User: The target is the molybdate ABC transporter substrate-binding protein from Campylobacterota.

Target sequence: MRYLIILFTLLTYPLAAGEVKVAVAANVTYAMEEIVKSFRQSHPDINVRTTLGSSGNLTAQIMRGAPYQLFLSANMRYPQRLYKEGFAITEPKIYAMGALALLSRKERDFSKGIASLRSPEIKRIAIANPKTAPYGKAALEALQKSGLYPALRPKLLYAQSVAQVLSYILTAVDVGFVAKSSLYSPKMRAFKEGLHWITVDPAYYSPIEQGVVMLKRAKGNPDAEAFYRFIFSDEVKKILKAYGYKVP

Starting minibinder: EDEFDEVLKLFREMGADELIPQLEELRRMAKDAPKDKKQRKKLKKAMRELVAEWLKEDGFDDEDE

Predicted starting complex, target first:
């Protein structure tokens, strides 16, 4: 009579799924989904939970005690403030740089790059407000450095936000300056590079730097440190480039 | 074509089904008062605001400083 002796080696795996709570600038949504997906392939025991929002609102939540361990901002200013005020345990590092694009809802000849704006067919050009929007500041710099600003100034329409610039482009004006990353949204799938939009040469504007910090609640958390290091990996740089960012 | 018609055609091509009823209502209101320039200006603003709100779902307004 054979007894089936099943020697279970007790599963000694800790069932501790590490959890990393990450506050993320909303413009990085689609890239972050892919970054988290990629991270889980190499770290299946670490659960990354993202909360999306404006960098200003996320900063306010952090300062009120929200339990985030990392913050990926849309600028350097908010992470620098959090570090100076003792909410962050790392100095801000640049993880991505925004890229500027020209968009038209109709196919256009963009073969001359930004100089294509000289076309007499282009009568109104939307940009975000340079005083309040980094992409508006970059667009103004590009017009100035390319030598186009004096001729094109009468055609400029200043929108209050980047979403309003896109709305103007889709409903009213001929072209506008947008975040290149916004063109990778599923909503923008109908618009093709080289036909409806081009990248603006980054030599024409100052970098739009996006910063990351580890927060106080990440102190001593090796899973948070692993994700923080992953943000600077070659794999994440490849993902960010694929979603229209530049990387340092 | 009228600008409301062009926008509606574009947003159908983009697959923005959730916006179509409201865009159609704006077009209808513009056709009911074709010579009222003040009303048409208000309707164009409403159209832009509708589209801008729809775009905010993707975080396009993340960085107003």

All structures and binding effects discussed here are predicted by computation, not measured in a laboratory.

What do the binder mutations E6→K, R48→F and A52→L do?

Reply: The modelled interface improves, and this design becomes the reference. In helix 3, F48 keeps arginine's contacts with target S167 and Y168 and adds Q164. L52 reaches target A163 and gains a backbone hydrogen bond to S167. K6 has no steady partner, so better nonpolar coverage of the target helix probably explains the gain, even as binder D61 loses its hydrogen bonds.

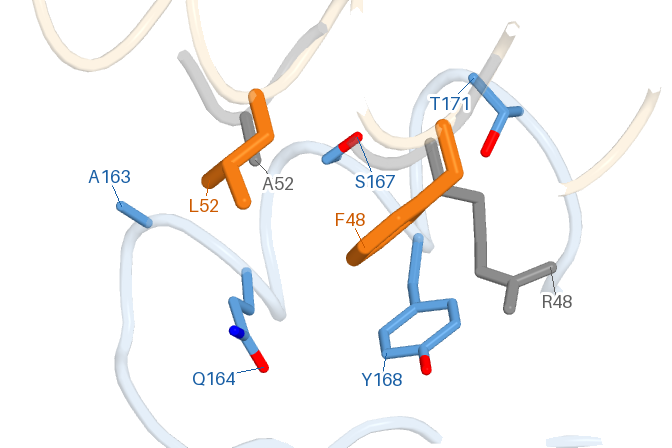
R48→F and A52→L near target A163, Q164, S167 and Y168, with old side chains gray, new ones orange and target residues blue. Each close-up shows one of several predicted models, with close polar atoms joined by dashes; the text counts only contacts that most of the models share.

User: What about L10→P, K35→H and D58→N?

Reply: This step ranks far worse. In helix 1, L10 rests against target R105, L170 and F191, whereas proline keeps only F191 and may distort the helix. N58 loses aspartate's hydrogen bonds to target Y30 and S185 and its salt bridge to K187. Binder position 35 has no steady contact either way.

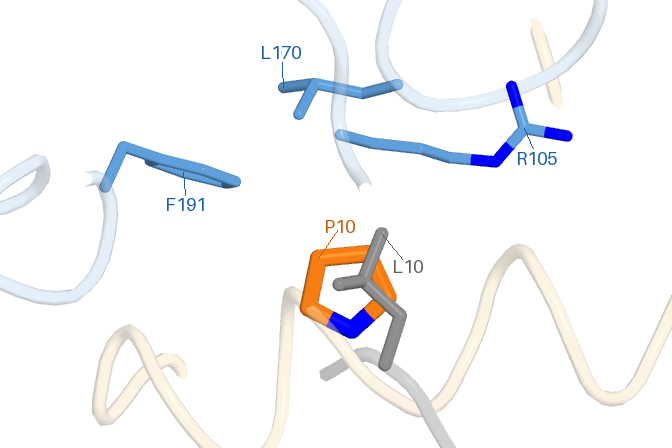
L10→P beside target R105, L170 and F191.

User: And M47→N, D58→V and G59→L?

Reply: Predicted affinity is far lower, and the binder cannot be placed reliably. In the reference, M47 touches target T171, D58 bonds to target Y30, S185 and K187, and loop residue G59 grazes target A26 and N27. Without trustworthy new contacts, the cause stays open.

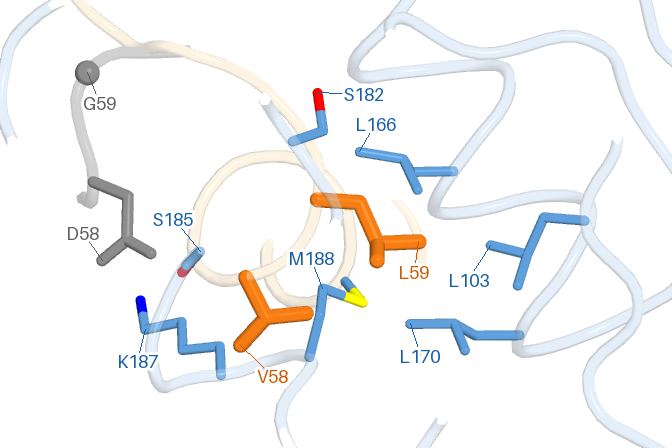
D58→V and G59→L overlaid on the reference pose near target S182, S185 and K187.

User: How do F48→R, L55→A and D58→E fare?

Reply: The design is inferior by the score. All three lie in helix 3. R48 gives up target Q164, the small A55 touches target A163 instead of L166 and S167, and E58 keeps the bond to target Y30 but loses those to S185 and K187. Thinner hydrophobic packing plausibly contributes.

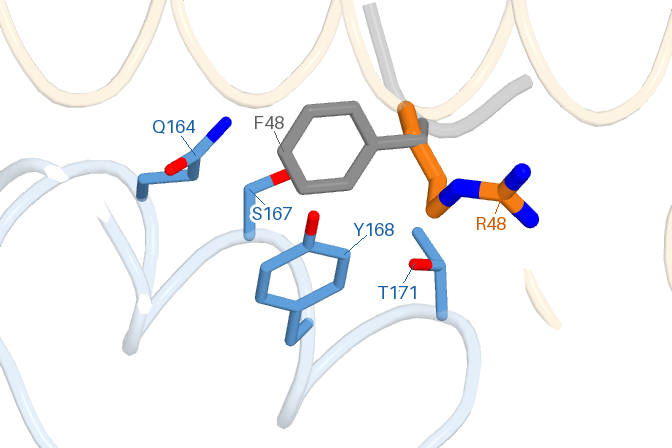
F48→R beside target Q164, S167 and Y168.

User: What happens with V7→N, E57→Q, D58→L and D62→V?

Reply: The ranking is about the same, so the reference stays. N7 loosens the contact with target T171, and Q57 and L58 forfeit salt bridges to target K187. In the binder's tail, V62 gains contacts with target A26, G53 and S54. Either gains offset losses or those bridges matter little.

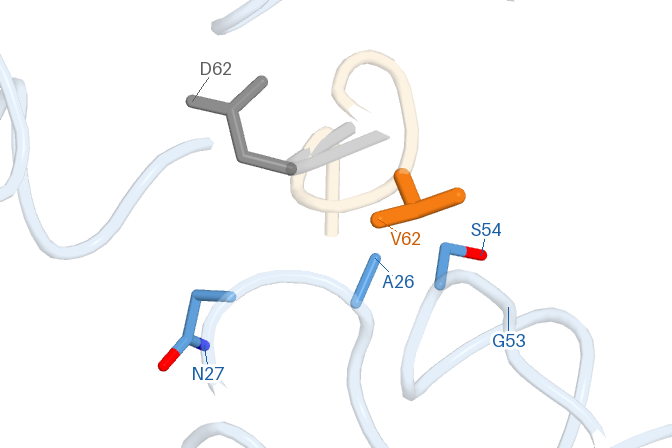
D62→V near target A26, G53 and S54, with the old binder overlaid on the new pose.

User: What about M14→R and E63→Q?

Reply: The modelled interface deteriorates sharply. M14 in helix 1 lies against target F191. Arginine trades that for a hydrogen bond to the backbone of target P186 and sits against K187 and R189, so lost packing and charge repulsion are likely costs. Binder position 63 loses only a faint contact with target S54.

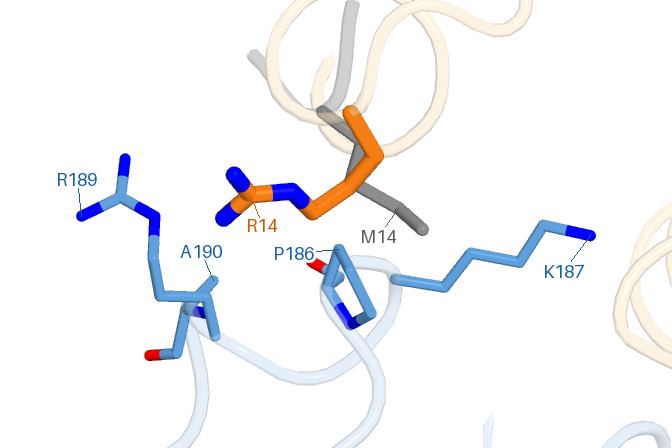
M14→R near target P186, K187 and R189, with the old binder overlaid on the new pose.

User: And F48→K with E65→H?

Reply: That pair ranks far worse. K48 retains target Y168 and the backbone bond to S167, but loses the ring's packing against Q164 and S167. Binder L52 also loses its bond to target S167. Tail residue 65 only skims the target before and after, making the missing ring the likelier cause.

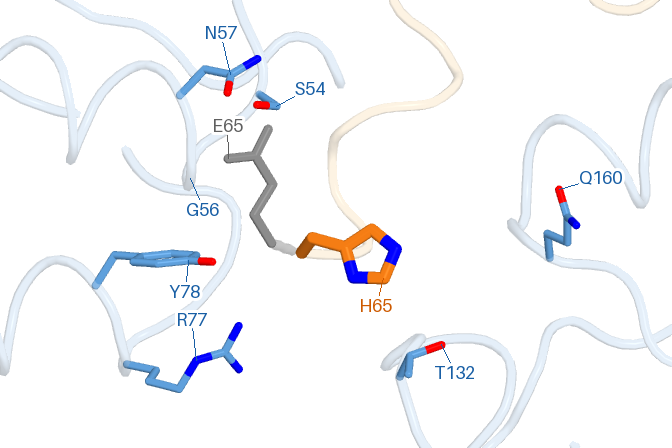
E65→H near target R77, Y78 and T132.

User: What comes of F11→W, D58→N, D61→P and D64→E?

Reply: The result is far inferior by the score, with no dependable binding pose. Tryptophan may crowd the spot where F11 meets target L170, and proline may constrain the tail, where D61 and D64 have little contact in the reference. Neither idea can be separated from the other changes.

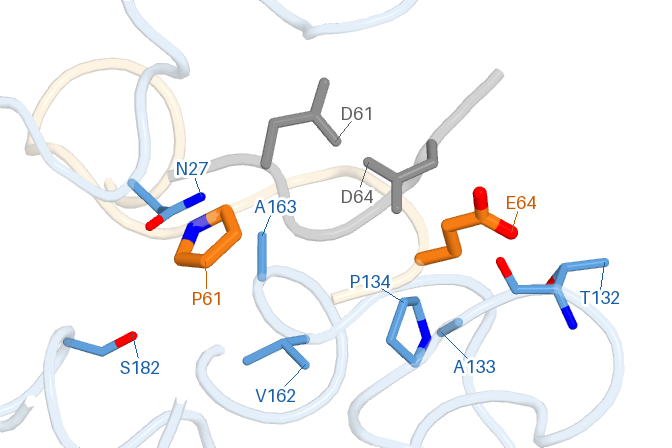
D64→E and D61→P overlaid on the reference pose near target T132, P134 and A163.

User: How about L10→K and F11→I?

Reply: Predicted affinity is lower. K10 still reaches target R105 and F191 and adds a hydrogen bond to the R105 backbone, but both mutated residues lose target L170. This suggests that helix 1 does better when it covers that nonpolar side chain.

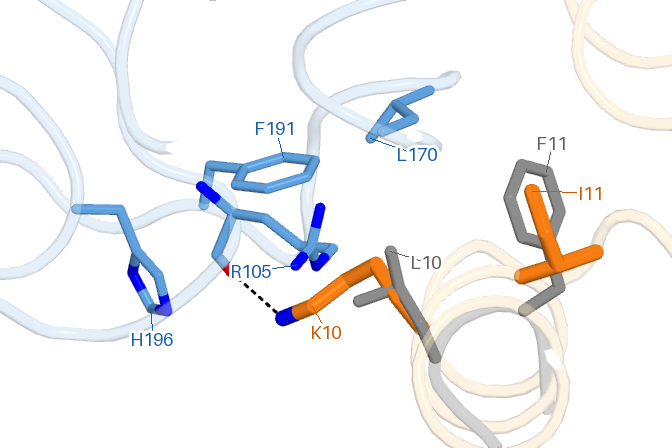
L10→K and F11→I beside target R105, L170 and F191.

User: What do G15→E and D58→N do?

Reply: They rank better, and both enter the reference. Loop residue G15 has no steady partner, whereas E15 forms a salt bridge with target R189. N58 still touches target K187 but loses aspartate's polar bonds, and binder W54 and E57 lose their bonds to that lysine too. The new charge pair plausibly outweighs these losses.

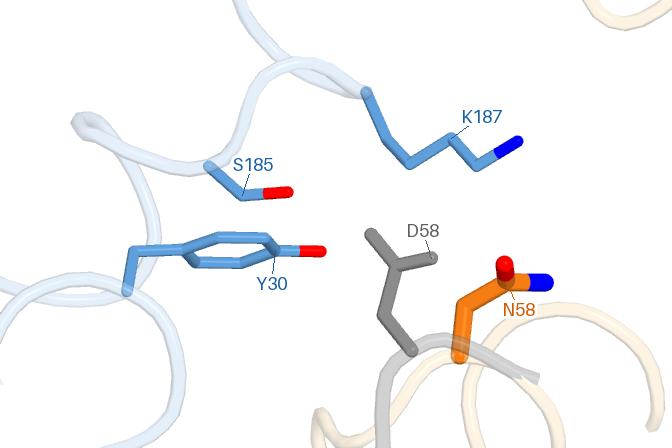
D58→N beside target Y30, S185 and K187.

User: And E15→Y, D62→L and D64→T?

Reply: This design ranks far worse, and its placement is uncertain. Tyrosine cannot form E15's salt bridge with target R189, and the tail sheds two acidic residues that contact target N27 and A133 in the reference. How much each change costs is unclear.

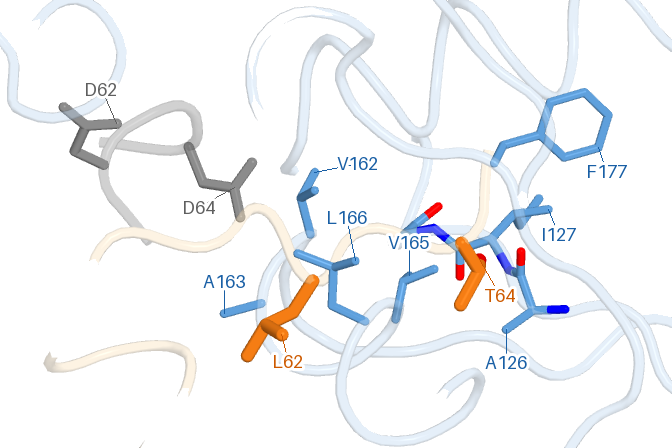
D62→L and D64→T overlaid on the reference pose near target A128, V162 and L166.

User: What about L19→I, K35→D and D62→L?

Reply: Predicted affinity is essentially unchanged, and the reference stands. Binder position 19, in helix 2, and loop position 35 make no lasting target contact. L62 loses target N27 at little apparent cost, suggesting that this mutation alone does not explain the previous step.

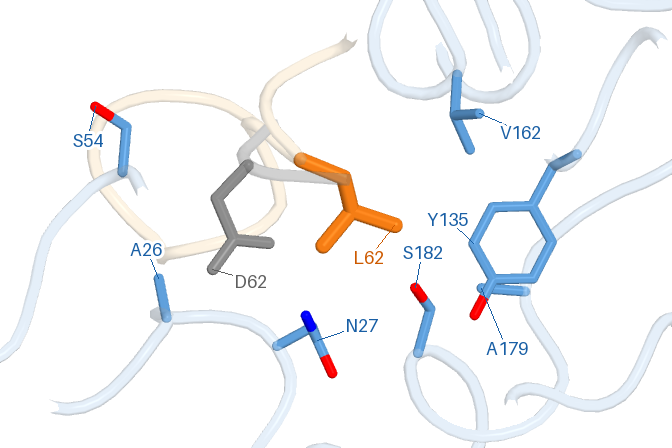
D62→L near target A26, N27 and Y135.

User: How do E1→M, V7→T and E15→G fare?

Reply: The modelled interface deteriorates. G15 removes the salt bridge to target R189, T7 loses valine's contact with target T171, and binder L10 slips off target L170. Position 1 stays unengaged. The result fits a useful role for E15, without isolating it.

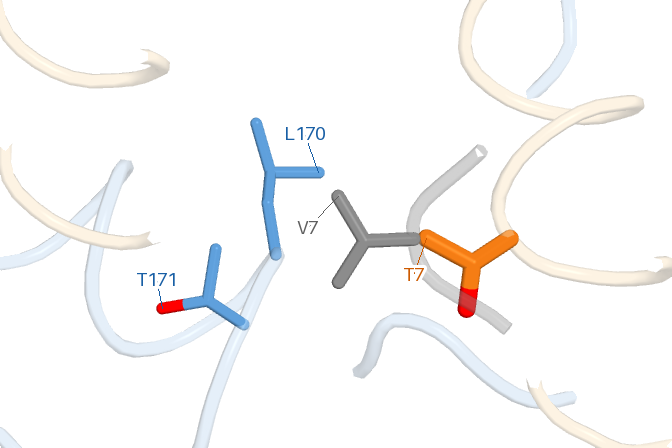
V7→T beside target L170 and T171.

User: What happens with M47→V, D61→G and D62→N?

Reply: The step ranks about level and is not carried forward. V47 preserves methionine's contact with target T171, although binder V7 loses its own. G61, like aspartate, only brushes target A163, and N62 loosens the contact with target N27. A smaller nonpolar residue seems adequate at 47.

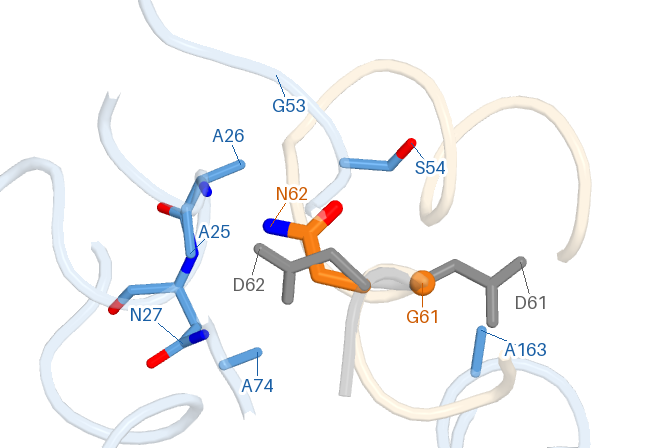
D62→N and D61→G near target A26, N27 and A163.

User: And K6→E, F48→Y and E63→D?

Reply: The design is comparable by the score, so the reference holds. Y48 keeps an aromatic ring against target S167 and Y168, though it loses Q164. E6 gains salt bridges to target R105 and K106, while D63 leaves target Y135 for S54, S55 and A74. The contacts do not explain why these additions bring no net gain.

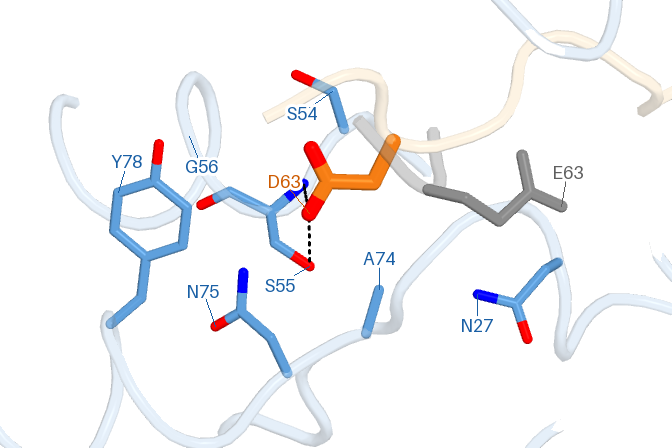
E63→D near target S54, S55 and A74.

User: What about E15→I, F48→P and L55→E?

Reply: Predicted affinity is much lower, and no reliable pose emerges. Each mutation could contribute: I15 cannot pair with the charge of target R189, P48 replaces the ring against target Y168 with a helix breaker, and E55 puts a charge where leucine meets target L166.

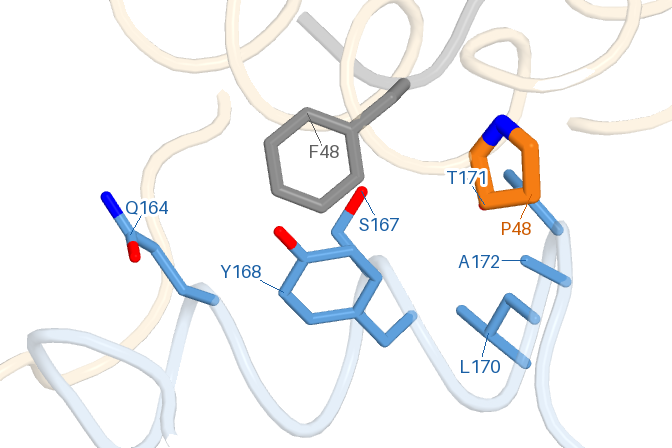
F48→P overlaid on the reference pose beside target Q164, S167 and Y168.

User: What do V7→T, G59→N, F60→I and D61→G do?

Reply: This design is superior by the score and becomes the reference. T7 exchanges valine's contact with target T171 for a hydrogen bond to the L170 backbone. N59 settles against target A26 and T29, where glycine offers little. I60 keeps phenylalanine's contacts except target L166, and the G61 backbone bonds to target S182. Binder E3 also gains a salt bridge to target R105. Since T7 and G61 appear in earlier steps that bring no gain, any benefit from them may depend on context.

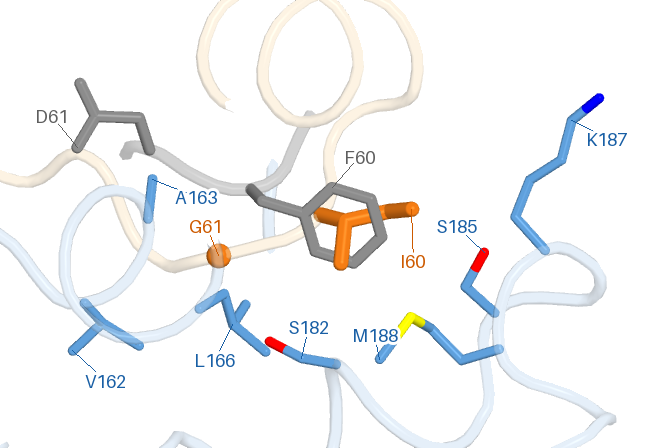
F60→I and D61→G near target L166, S182, S185, K187 and M188.

User: Which design is best overall?

Reply: That latest reference, which ranks far better than the start and has a confidently predicted interface. It carries E6→K, V7→T, G15→E, R48→F, A52→L, D58→N, G59→N, F60→I and D61→G.

Final sequence: EDEFDKTLKLFREMEADELIPQLEELRRMAKDAPKDKKQRKKLKKAMFELVLEWLKENNIGDEDE

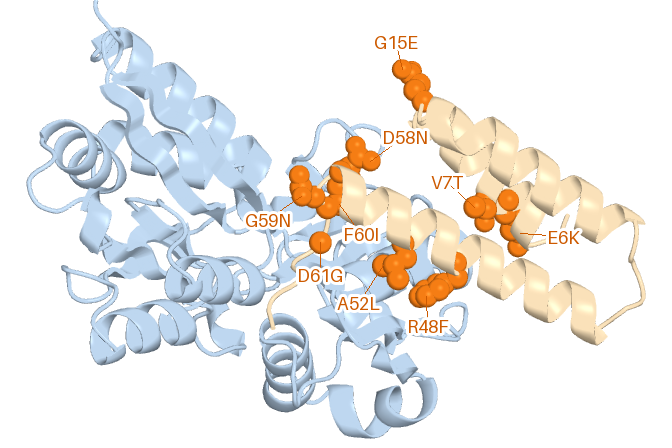
The final complex, with the target pale blue, the binder pale orange and side chains that differ from the start as orange spheres.

User: What does this target want from a binder?

Reply: The predictions favor nonpolar coverage of the target helix from A163 to T171, and of F191. Binder helix 3 supplies an aromatic ring at 48, leucines at 52 and 55, valine at 51 and methionine or valine at 47. Helix 1 adds L10, F11 and M14.

Around that core, they favor acidic residues facing the target's positive charges, especially E15 opposite target R189, although extra salt bridges do not always help. Binder position 58 need not be acidic. The best design follows it with polar N59, hydrophobic I60 and flexible G61, while position 62 tolerates several side chains.

Because the mutations come in groups, individual preferences remain inferences. Still, the predictions argue against proline in the contacting helices, positive charges at 10, 14 or 48, a tiny or charged residue at 55, and giving up the glutamate at 15.